The target is a HEPN AbiU2-like domain-containing protein from Lachnospiraceae.

Target sequence: MAEEIFTASTENLRDLKKQRKRICALVNRAIREKQDPDLISLTKMYALLYSAYVETSFLKLIHTPKAFTESEIIQIMAERNLEQKWLKCVDLAFNKLNTTNLGEVANKKQTLHRLLQEYIIDPSQIRNKVAHGQWVYCLNNECTKVNHDTTALMANLDFVKIEKYFCIYDKFHQCILDLLISHRTHYRDYYQIITELQDYVDSTKSWSLETKKHQILSSSKYQNYKEKNYGNGAY

Starting minibinder sequence: DDDRDRIDRVRRRVFRRAYNRDLGGNYRFYEALYDFFDRQARRGVRVRLDHDDDDIDRILRRARGGDDRAVRDFFRDLERFFR

The predicted pose of the binder on its target:
Amino acid sequence: MAEEIFTASTENLRDLKKQRKRICALVNRAIREKQDPDLISLTKMYALLYSAYVETSFLKLIHTPKAFTESEIIQIMAERNLEQKWLKCVDLAFNKLNTTNLGEVANKKQTLHRLLQEYIIDPSQIRNKVAHGQWVYCLNNECTKVNHDTTALMANLDFVKIEKYFCIYDKFHQCILDLLISHRTHYRDYYQIITELQDYVDSTKSWSLETKKHQILSSSKYQNYKEKNYGNGAY
Amino acid sequence: DDDRDRIDRVRRRVFRRAYNRDLGGNYRFYEALYDFFDRQARRGVRVRLDHDDDDIDRILRRARGGDDRAVRDFFRDLERFFR
């Protein structure tokens, strides 16, 4: 029933947002205390949290009042996997438009499909390895060999890259939510949201864990932490 | 027209803030929100220009949790955004 699932997903999403804040605070502390093992562990947990956030957000989205009929929700949830569920969701959302500009709809779908692949589907591959305990060595799906490419990706997970995923997902989600709740809002805001998303991607290309570390270590909050924990004359 | 567009802009702001910030309540709150704005559009009311996002957040926080009295108070306060 849409009401029950929407209500439960809203509460779960609220809690996940609290856990995100806690992980971010722990990461900042790990950076200040130069605890790289903690930072590495928290980053894997953050990757798991991102995918949980996206999945819970998706359940809330499709059960949102007046977004989809019960028949449409059944069609979406019947799809084989996360990727196909999202593709069905996007298709059904656009089918609700009364427009003859089918070329424009196709272009919008293509853009959203590209974002879906890069920011939801691809990151879920790493989450799957984290969820199955493959933190040091990632295995192929049959668990018959080490997957060296995925192992390298796991070893090089970057907390800041995952932070970007959260921000980009929120804009992608807003494009679809707008379409479901108000066609007028969609026609007014879609291209602005996509432009803002692209500007964010472009302006954050150089952001990295190293950039975050420098910002934290040079901040007044870090200077106050140093004085509290190491005394003044030491630094 | 201009009035309907202004009503839709207020609806968008209220809906997005309630939805994305986990303010404003439950499933029935959102159903009531749609009905409220449909009613304003049918009545042809004008949007007052002396409100901002902080005003919206304040009344949304009072409706968090979704109890019937808090939701009624929210819609009473929201109605003041219109003439």
């Amino acid at each position: 029933m849409a009401e029950e699932i929407f209500t439960a997903s809203t509460e779960n999403l609220r809690d996940l947002k609290k856990q995100r804040k806690r992980i971010c605070a722990l990461v900042n502390r790990a950076i200040r205390e130069k605890q790289d093992p903690d930072l590495i562990s928290l980053t894997k947990m953050y990757a798991l949290l991102y995918s949980a956030y996206v999945e819970t957000s998706f359940l809330k989205l499709i059960h949102t009042p007046k977004a989809f009929t019960e028949s449409e929700i059944i069609q979406i949830m019947a799809e084989r996997n996360l990727e196909q569920k999202w593709l069905k969701c996007v298709d059904l959302a656009f089918n609700k438009l009364n427009t003859t500009n089918l070329g424009e709809v196709a272009n919008k779908k293509q853009t959203l499909h590209r974002l879906l692949q890069e920011y939801i589907i691809d990151p879920s591959q790493i989450r799957n390895k984290v969820a199955h305990g493959q933190w040091v060595y990632c295995l192929n799906n049959e668990c018959t060999k080490v997957n060296h490419d995925t192992t390298a990706l796991m070893a090089n997970l970057d907390f800041v890259k995952i932070e970007k995923y959260f921000c980009i997902y929120d804009k992608f989600h807003q494009c679809i939510l707008d379409l479901l709740i108000s066609h007028r809002t969609h026609y007014r805001d879609y291209y602005q949201i996509i432009t803002e998303l692209q500007d964010y991607v472009d302006s954050t290309k150089s952001w990295s864990l190293e950039t975050k570390k420098h910002q934290i270590l040079s901040s007044s909050k870090y200077q106050n932490y140093k004085e509290k924990n190491y005394g003044n004359g030491a630094y | 027209d201009d009035d309907r567009d202004r009503i839709d802009r207020v609806r968008r702001r209220v809906f997005r803030r309630a939805y994305n910030r986990d303010l404003g309540g439950n499933y029935r709150f959102y159903e009531a929100l749609y009905d409220f704005f449909d009613r304003q559009a049918r009545r042809g009311v004008r949007v007052r220009l002396d409100h901002d996002d902080d005003d919206i957040d304040r009344i949304l926080r009072r409706a968090r949790g979704g109890d019937d009295r808090a939701v009624r108070d929210f819609f009473r306060d929201l109605e003041r955004f219109f003439r």

All structures and binding effects described here are computed, not measured.

Step 1. What does the mutation E31D, in the binder's second helix, do to binding?

Result: It is predicted to impair binding, so the starting design remains the reference, the best design so far. E31 only grazes target P65, and the shorter aspartate grazes P65 and K66. Elsewhere, binder D8 loses its hydrogen bond to target T185, and binder R9 leaves target R188. The faint contacts at position 31 do not explain the decline.

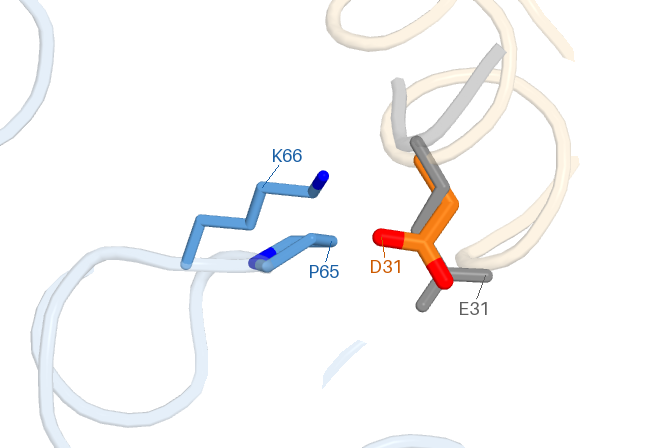
E31D beside target P65 and K66, with the old side chain in gray, the new one in orange and target residues in blue. These views use one predicted model apiece and draw its polar contacts as dashes; the description keeps to bonds found in a majority of the models.

Step 2. Could N20D, in the first helix, give the binder a tighter hold?

Result: No, the predicted hold stays similar, and N20 is retained. Both residues hydrogen-bond through their backbone to target K17, but aspartate lacks asparagine's bond to target Q174. Nearby, binder R12 gains a salt bridge to target D178, while binder R16 loses its bridges to D178 and D189. The Q174 bond seems dispensable.

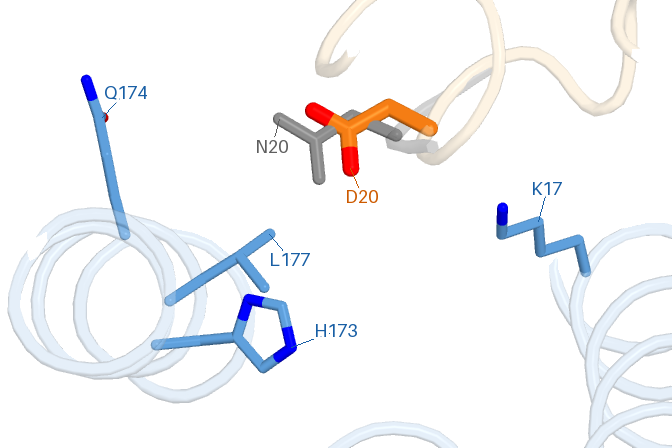
N20D with target K17, H173, Q174 and L177.

Step 3. Is Y27R, in the second helix, harmful or helpful?

Result: Harmful, by prediction. The tyrosine lies against target A2, E3, F6 and P65, whereas arginine reaches only E3 and P65 here. Binder R28 also loses its salt bridge to E3. A flexible, charged chain is probably a poor substitute for a flat ring on this largely nonpolar patch.

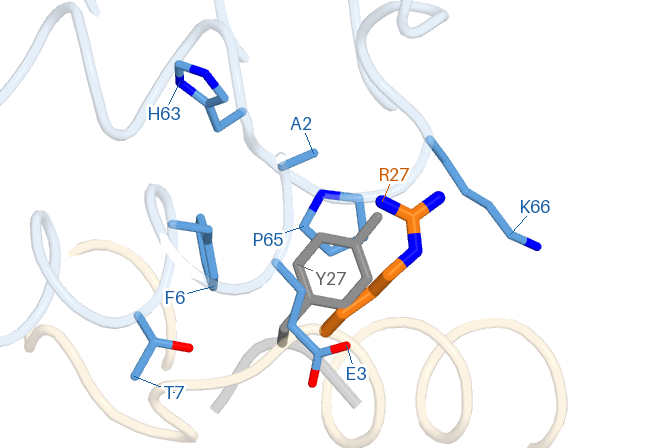
Y27R with target A2, E3, F6 and P65.

Step 4. Would F15L, in the first helix, count as an affinity-maturing mutation?

Result: No, it erodes predicted affinity. Phenylalanine covers target L177 and I181, while the smaller leucine touches only I181. Binder D5 and D8 also lose their salt bridges to target R188. Being hydrophobic is apparently not enough, and the ring's reach may matter.

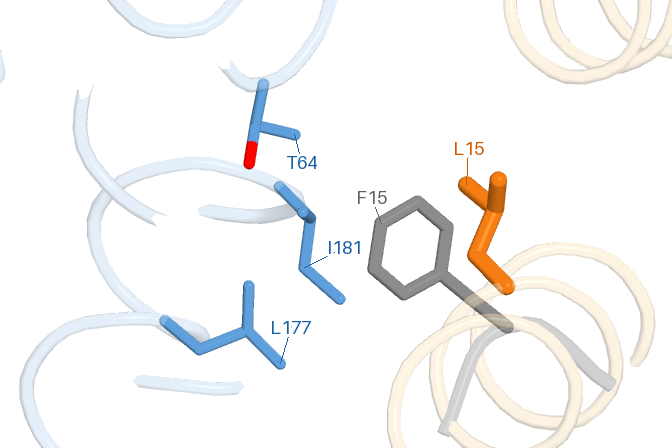
F15L with target T64, L177 and I181.

Step 5. How does R4E, near the start of the first helix, affect binding?

Result: It enhances predicted binding, and this design becomes the reference. R4 places a positive charge close to target R184. Glutamate turns that likely repulsion into a salt bridge, a plausible source of the gain. Binder D8 also draws closer to target T185, adding a hydrogen bond to its backbone.

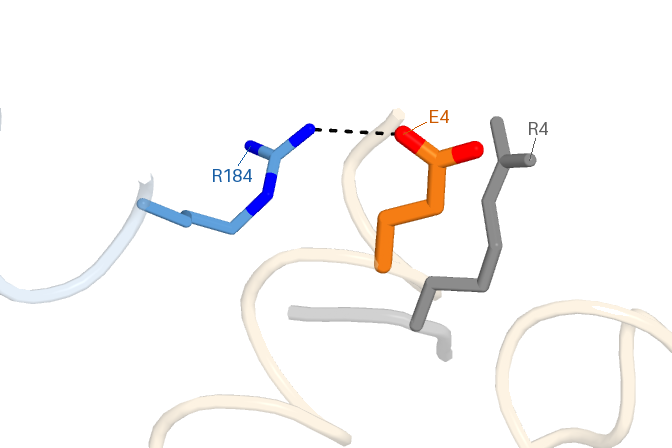
R4E beside target R184.

Step 6. Could D5E, at the next position along, tighten the binder's hold?

Result: No, the modelled hold is looser. D5 forms a salt bridge with target R188, and the longer glutamate bridges to both R184 and R188. However, binder D8 loses its close fit against target T185 and its bond to that backbone. An extra salt bridge may not pay for unsettling a neighbour.

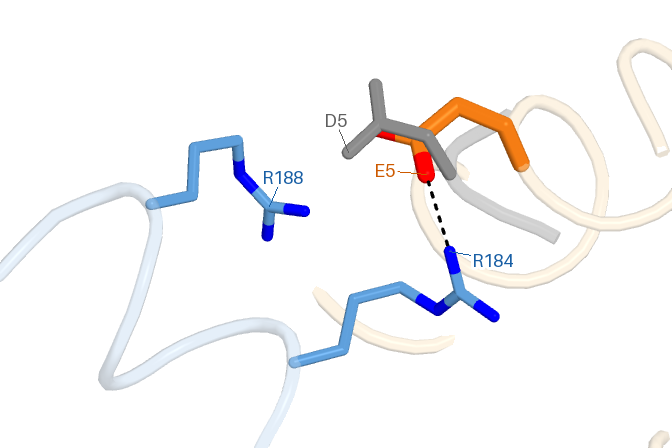
D5E with target R184 and R188.

Step 7. Does D22W, in the loop after the first helix, harm or help?

Result: It does great harm in the prediction. D22 forms salt bridges with target K17 and K60. With tryptophan, the binder cannot be placed reliably, so its new contacts are unknown. Losing the negative charge and adding a bulky ring probably both suit these lysines poorly.

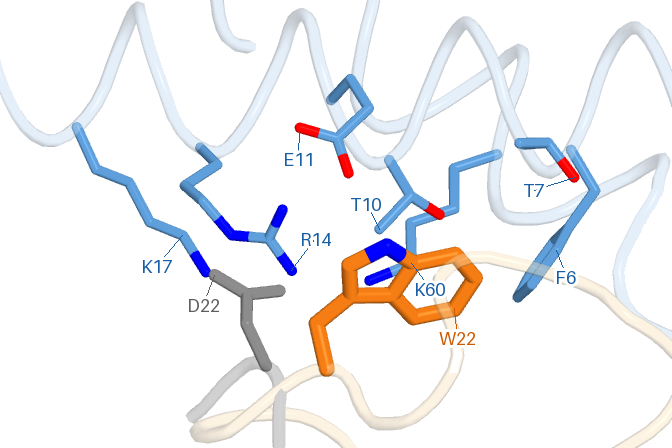
D22W, laid onto the earlier design's pose, with target R14, K17 and K60.

Step 8. Would D5A, in the first helix, mature the binder's affinity?

Result: No, computed affinity falls. Alanine gives up the salt bridge to target R188 and makes no lasting contact of its own. Binder D8 loses its hydrogen bonds to target T185 as well. Together with D5E, this suggests that both the charge and the length of aspartate matter.

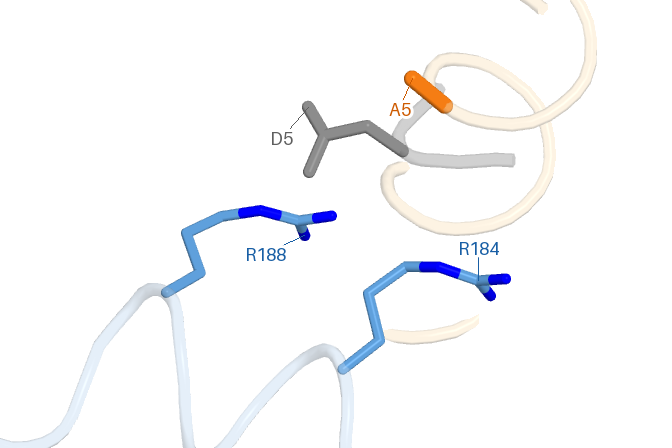
D5A with target R184 and R188.

Step 9. What effect does R9Y, in the first helix, have on binding?

Result: It impairs predicted binding. R9 rests against target R188 despite their like charges. Tyrosine finds no stable contact, and binder D8 fits less closely against target T185. Arginines can stack on one another, so this contact may be worth more than the repulsion costs.

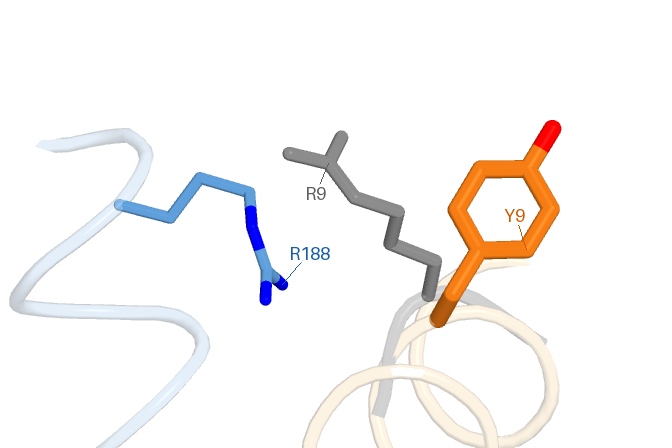
R9Y beside target R188.

Step 10. Could R12K, in the first helix, give a firmer hold?

Result: No, the expected hold is about the same, and R12 stays. Arginine lies against target T185, close to R188, and forms a salt bridge with D189. Lysine preserves that bridge, touches target S182 and hydrogen-bonds to T185. The shared positive charge may be what counts.

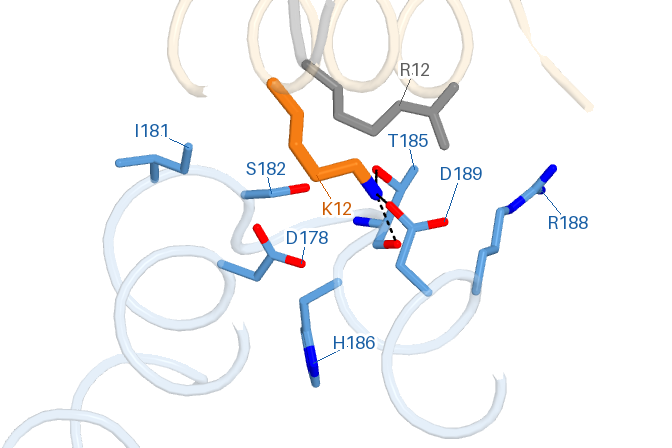
R12K with target S182, T185, R188 and D189.

Step 11. Is Y27L, in the second helix, harmful or helpful?

Result: Very harmful, according to the prediction. Leucine keeps tyrosine's contacts with target E3 and P65 but misses A2 and F6. Farther away, binder E4 loses its salt bridge to target R184, and binder D8 its hydrogen bond to target S182. This patch seems to prefer a broad ring to a branched chain.

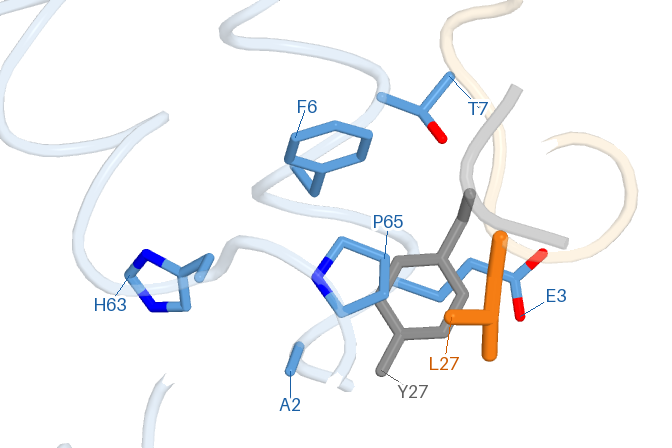
Y27L with target A2, E3, F6 and P65.

Step 12. Would Y19L, in the first helix, be an affinity-maturing mutation?

Result: No, predicted affinity drops sharply. Y19 nestles among target K60, T64, H173 and L177, hydrogen-bonding to T64 and, through its backbone, to K60. The leucine variant yields no trustworthy model of the complex. Leucine lacks both ring and hydroxyl, which suggests that the tyrosine is an anchor, without showing which feature matters more.

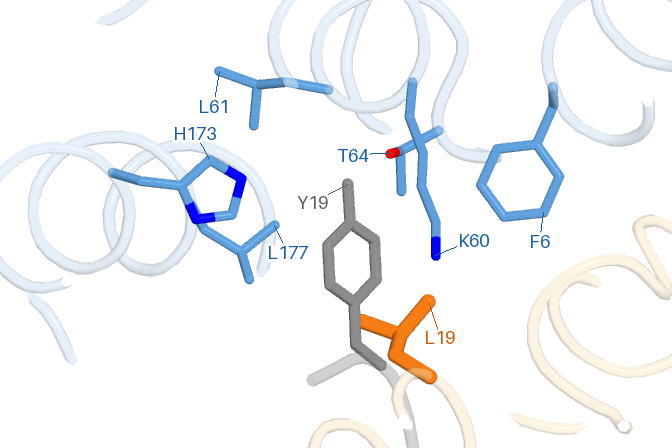
Y19L with target K60, T64, H173 and L177.

Step 13. What does D8P, in the first helix, do to binding?

Result: It weakens modelled binding. D8 hydrogen-bonds to target S182 and T185, leans on R184 and forms a salt bridge with R188. Proline retains only the contact with R184, and the salt bridges of binder E4 and D5 disappear too. It cannot replace the acidic group and may also distort the helix.

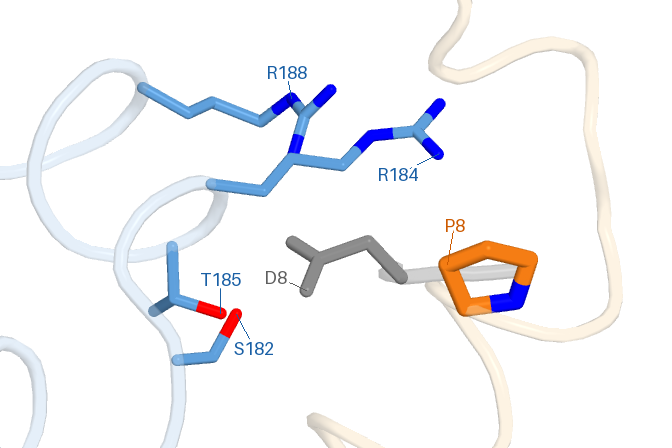
D8P with target S182, R184, T185 and R188.

Step 14. Could Y27R tighten the hold now that the binder carries E4?

Result: No, the predicted hold is again looser. This time arginine keeps tyrosine's contacts with target A2, E3, F6 and P65, and adds a hydrogen bond to the backbone of target H63. The contacts alone do not explain the loss, though touching the same residues need not mean fitting them as well as a ring does.

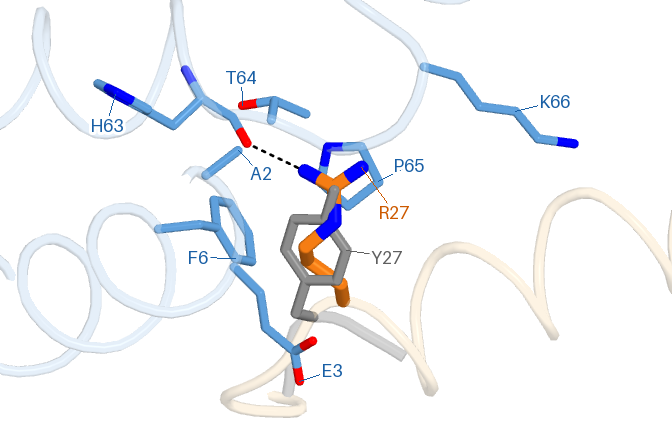
Y27R with target A2, E3, F6, H63 and P65.

Step 15. Does D5K, in the first helix, help or harm?

Result: It harms predicted binding. Lysine loses aspartate's salt bridge to target R188 and merely brushes R184, whose bridge to binder E4 also breaks. A positive charge likely suits these arginines poorly. As with glutamate and alanine here, binder D8 loses its bond to the backbone of target T185.

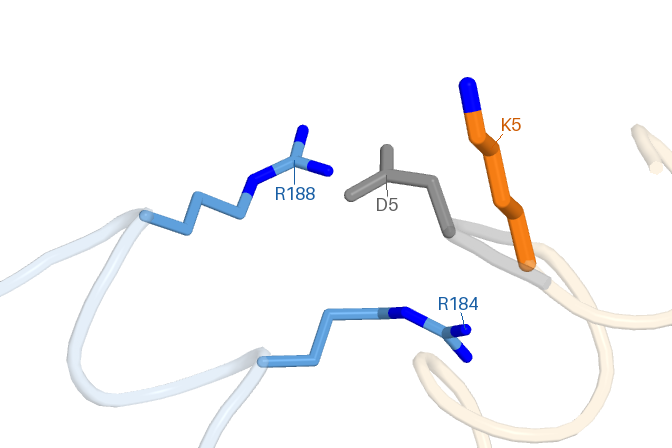
D5K with target R184 and R188.

Step 16. Would Y34L, in the second helix, mature affinity?

Result: Yes, computed affinity rises, and this design becomes the reference. In the previous reference, Y34 rests on target K66 alone, while leucine contacts both K66 and I181. Binder Y19, D22 and R28 also settle against target F6, R14 and E3, respectively. A compact nonpolar side chain may fit better beside I181 and let the rest of the binder sit closer.

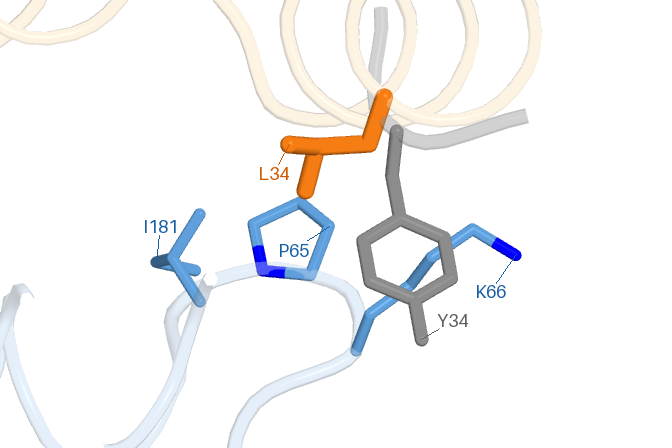
Y34L with target P65, K66 and I181.

The best design overall carries R4E and Y34L. It is predicted to bind far better than the starting design, and its interface is modelled with confidence.

Final sequence: DDDEDRIDRVRRRVFRRAYNRDLGGNYRFYEALLDFFDRQARRGVRVRLDHDDDDIDRILRRARGGDDRAVRDFFRDLERFFR

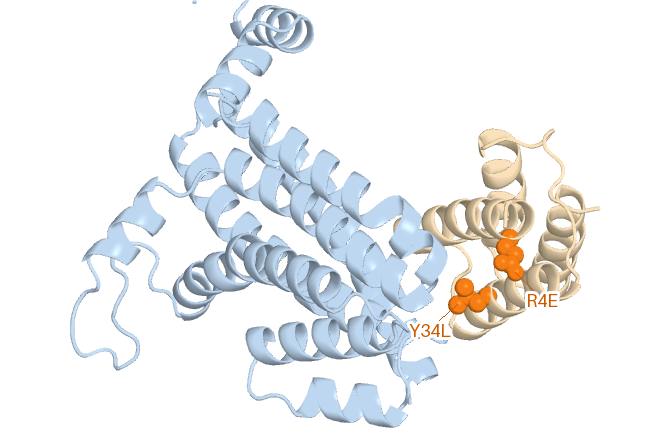
The final complex, with the target in pale blue, the binder in pale orange and the side chains that differ from the start as orange spheres.

For this target, the predictions favor a core of aromatic binder residues: F15 over target L177 and I181, Y19 between target K60, T64, H173 and L177, and Y27 against target F6 and P65. Leucine falls short at all three positions, most severely at 19 and 27, and arginine also fares poorly at 27. At binder position 34, beside target K66 and I181, leucine is preferred to tyrosine.

Around that core, the predictions favor acids facing the target's basic residues. Binder E4, D5 and D8 meet target R184 and R188, and binder D22 meets target K17 and K60. Binder position 12, opposite target D189, accepts arginine or lysine, and position 20 accepts asparagine or aspartate. R9 and E31 each do better than the one alternative tried.

The features to avoid, by the same predictions, are positive charge at binder positions 4 and 5, a longer acid or an alanine at 5, proline at 8 and tryptophan at 22.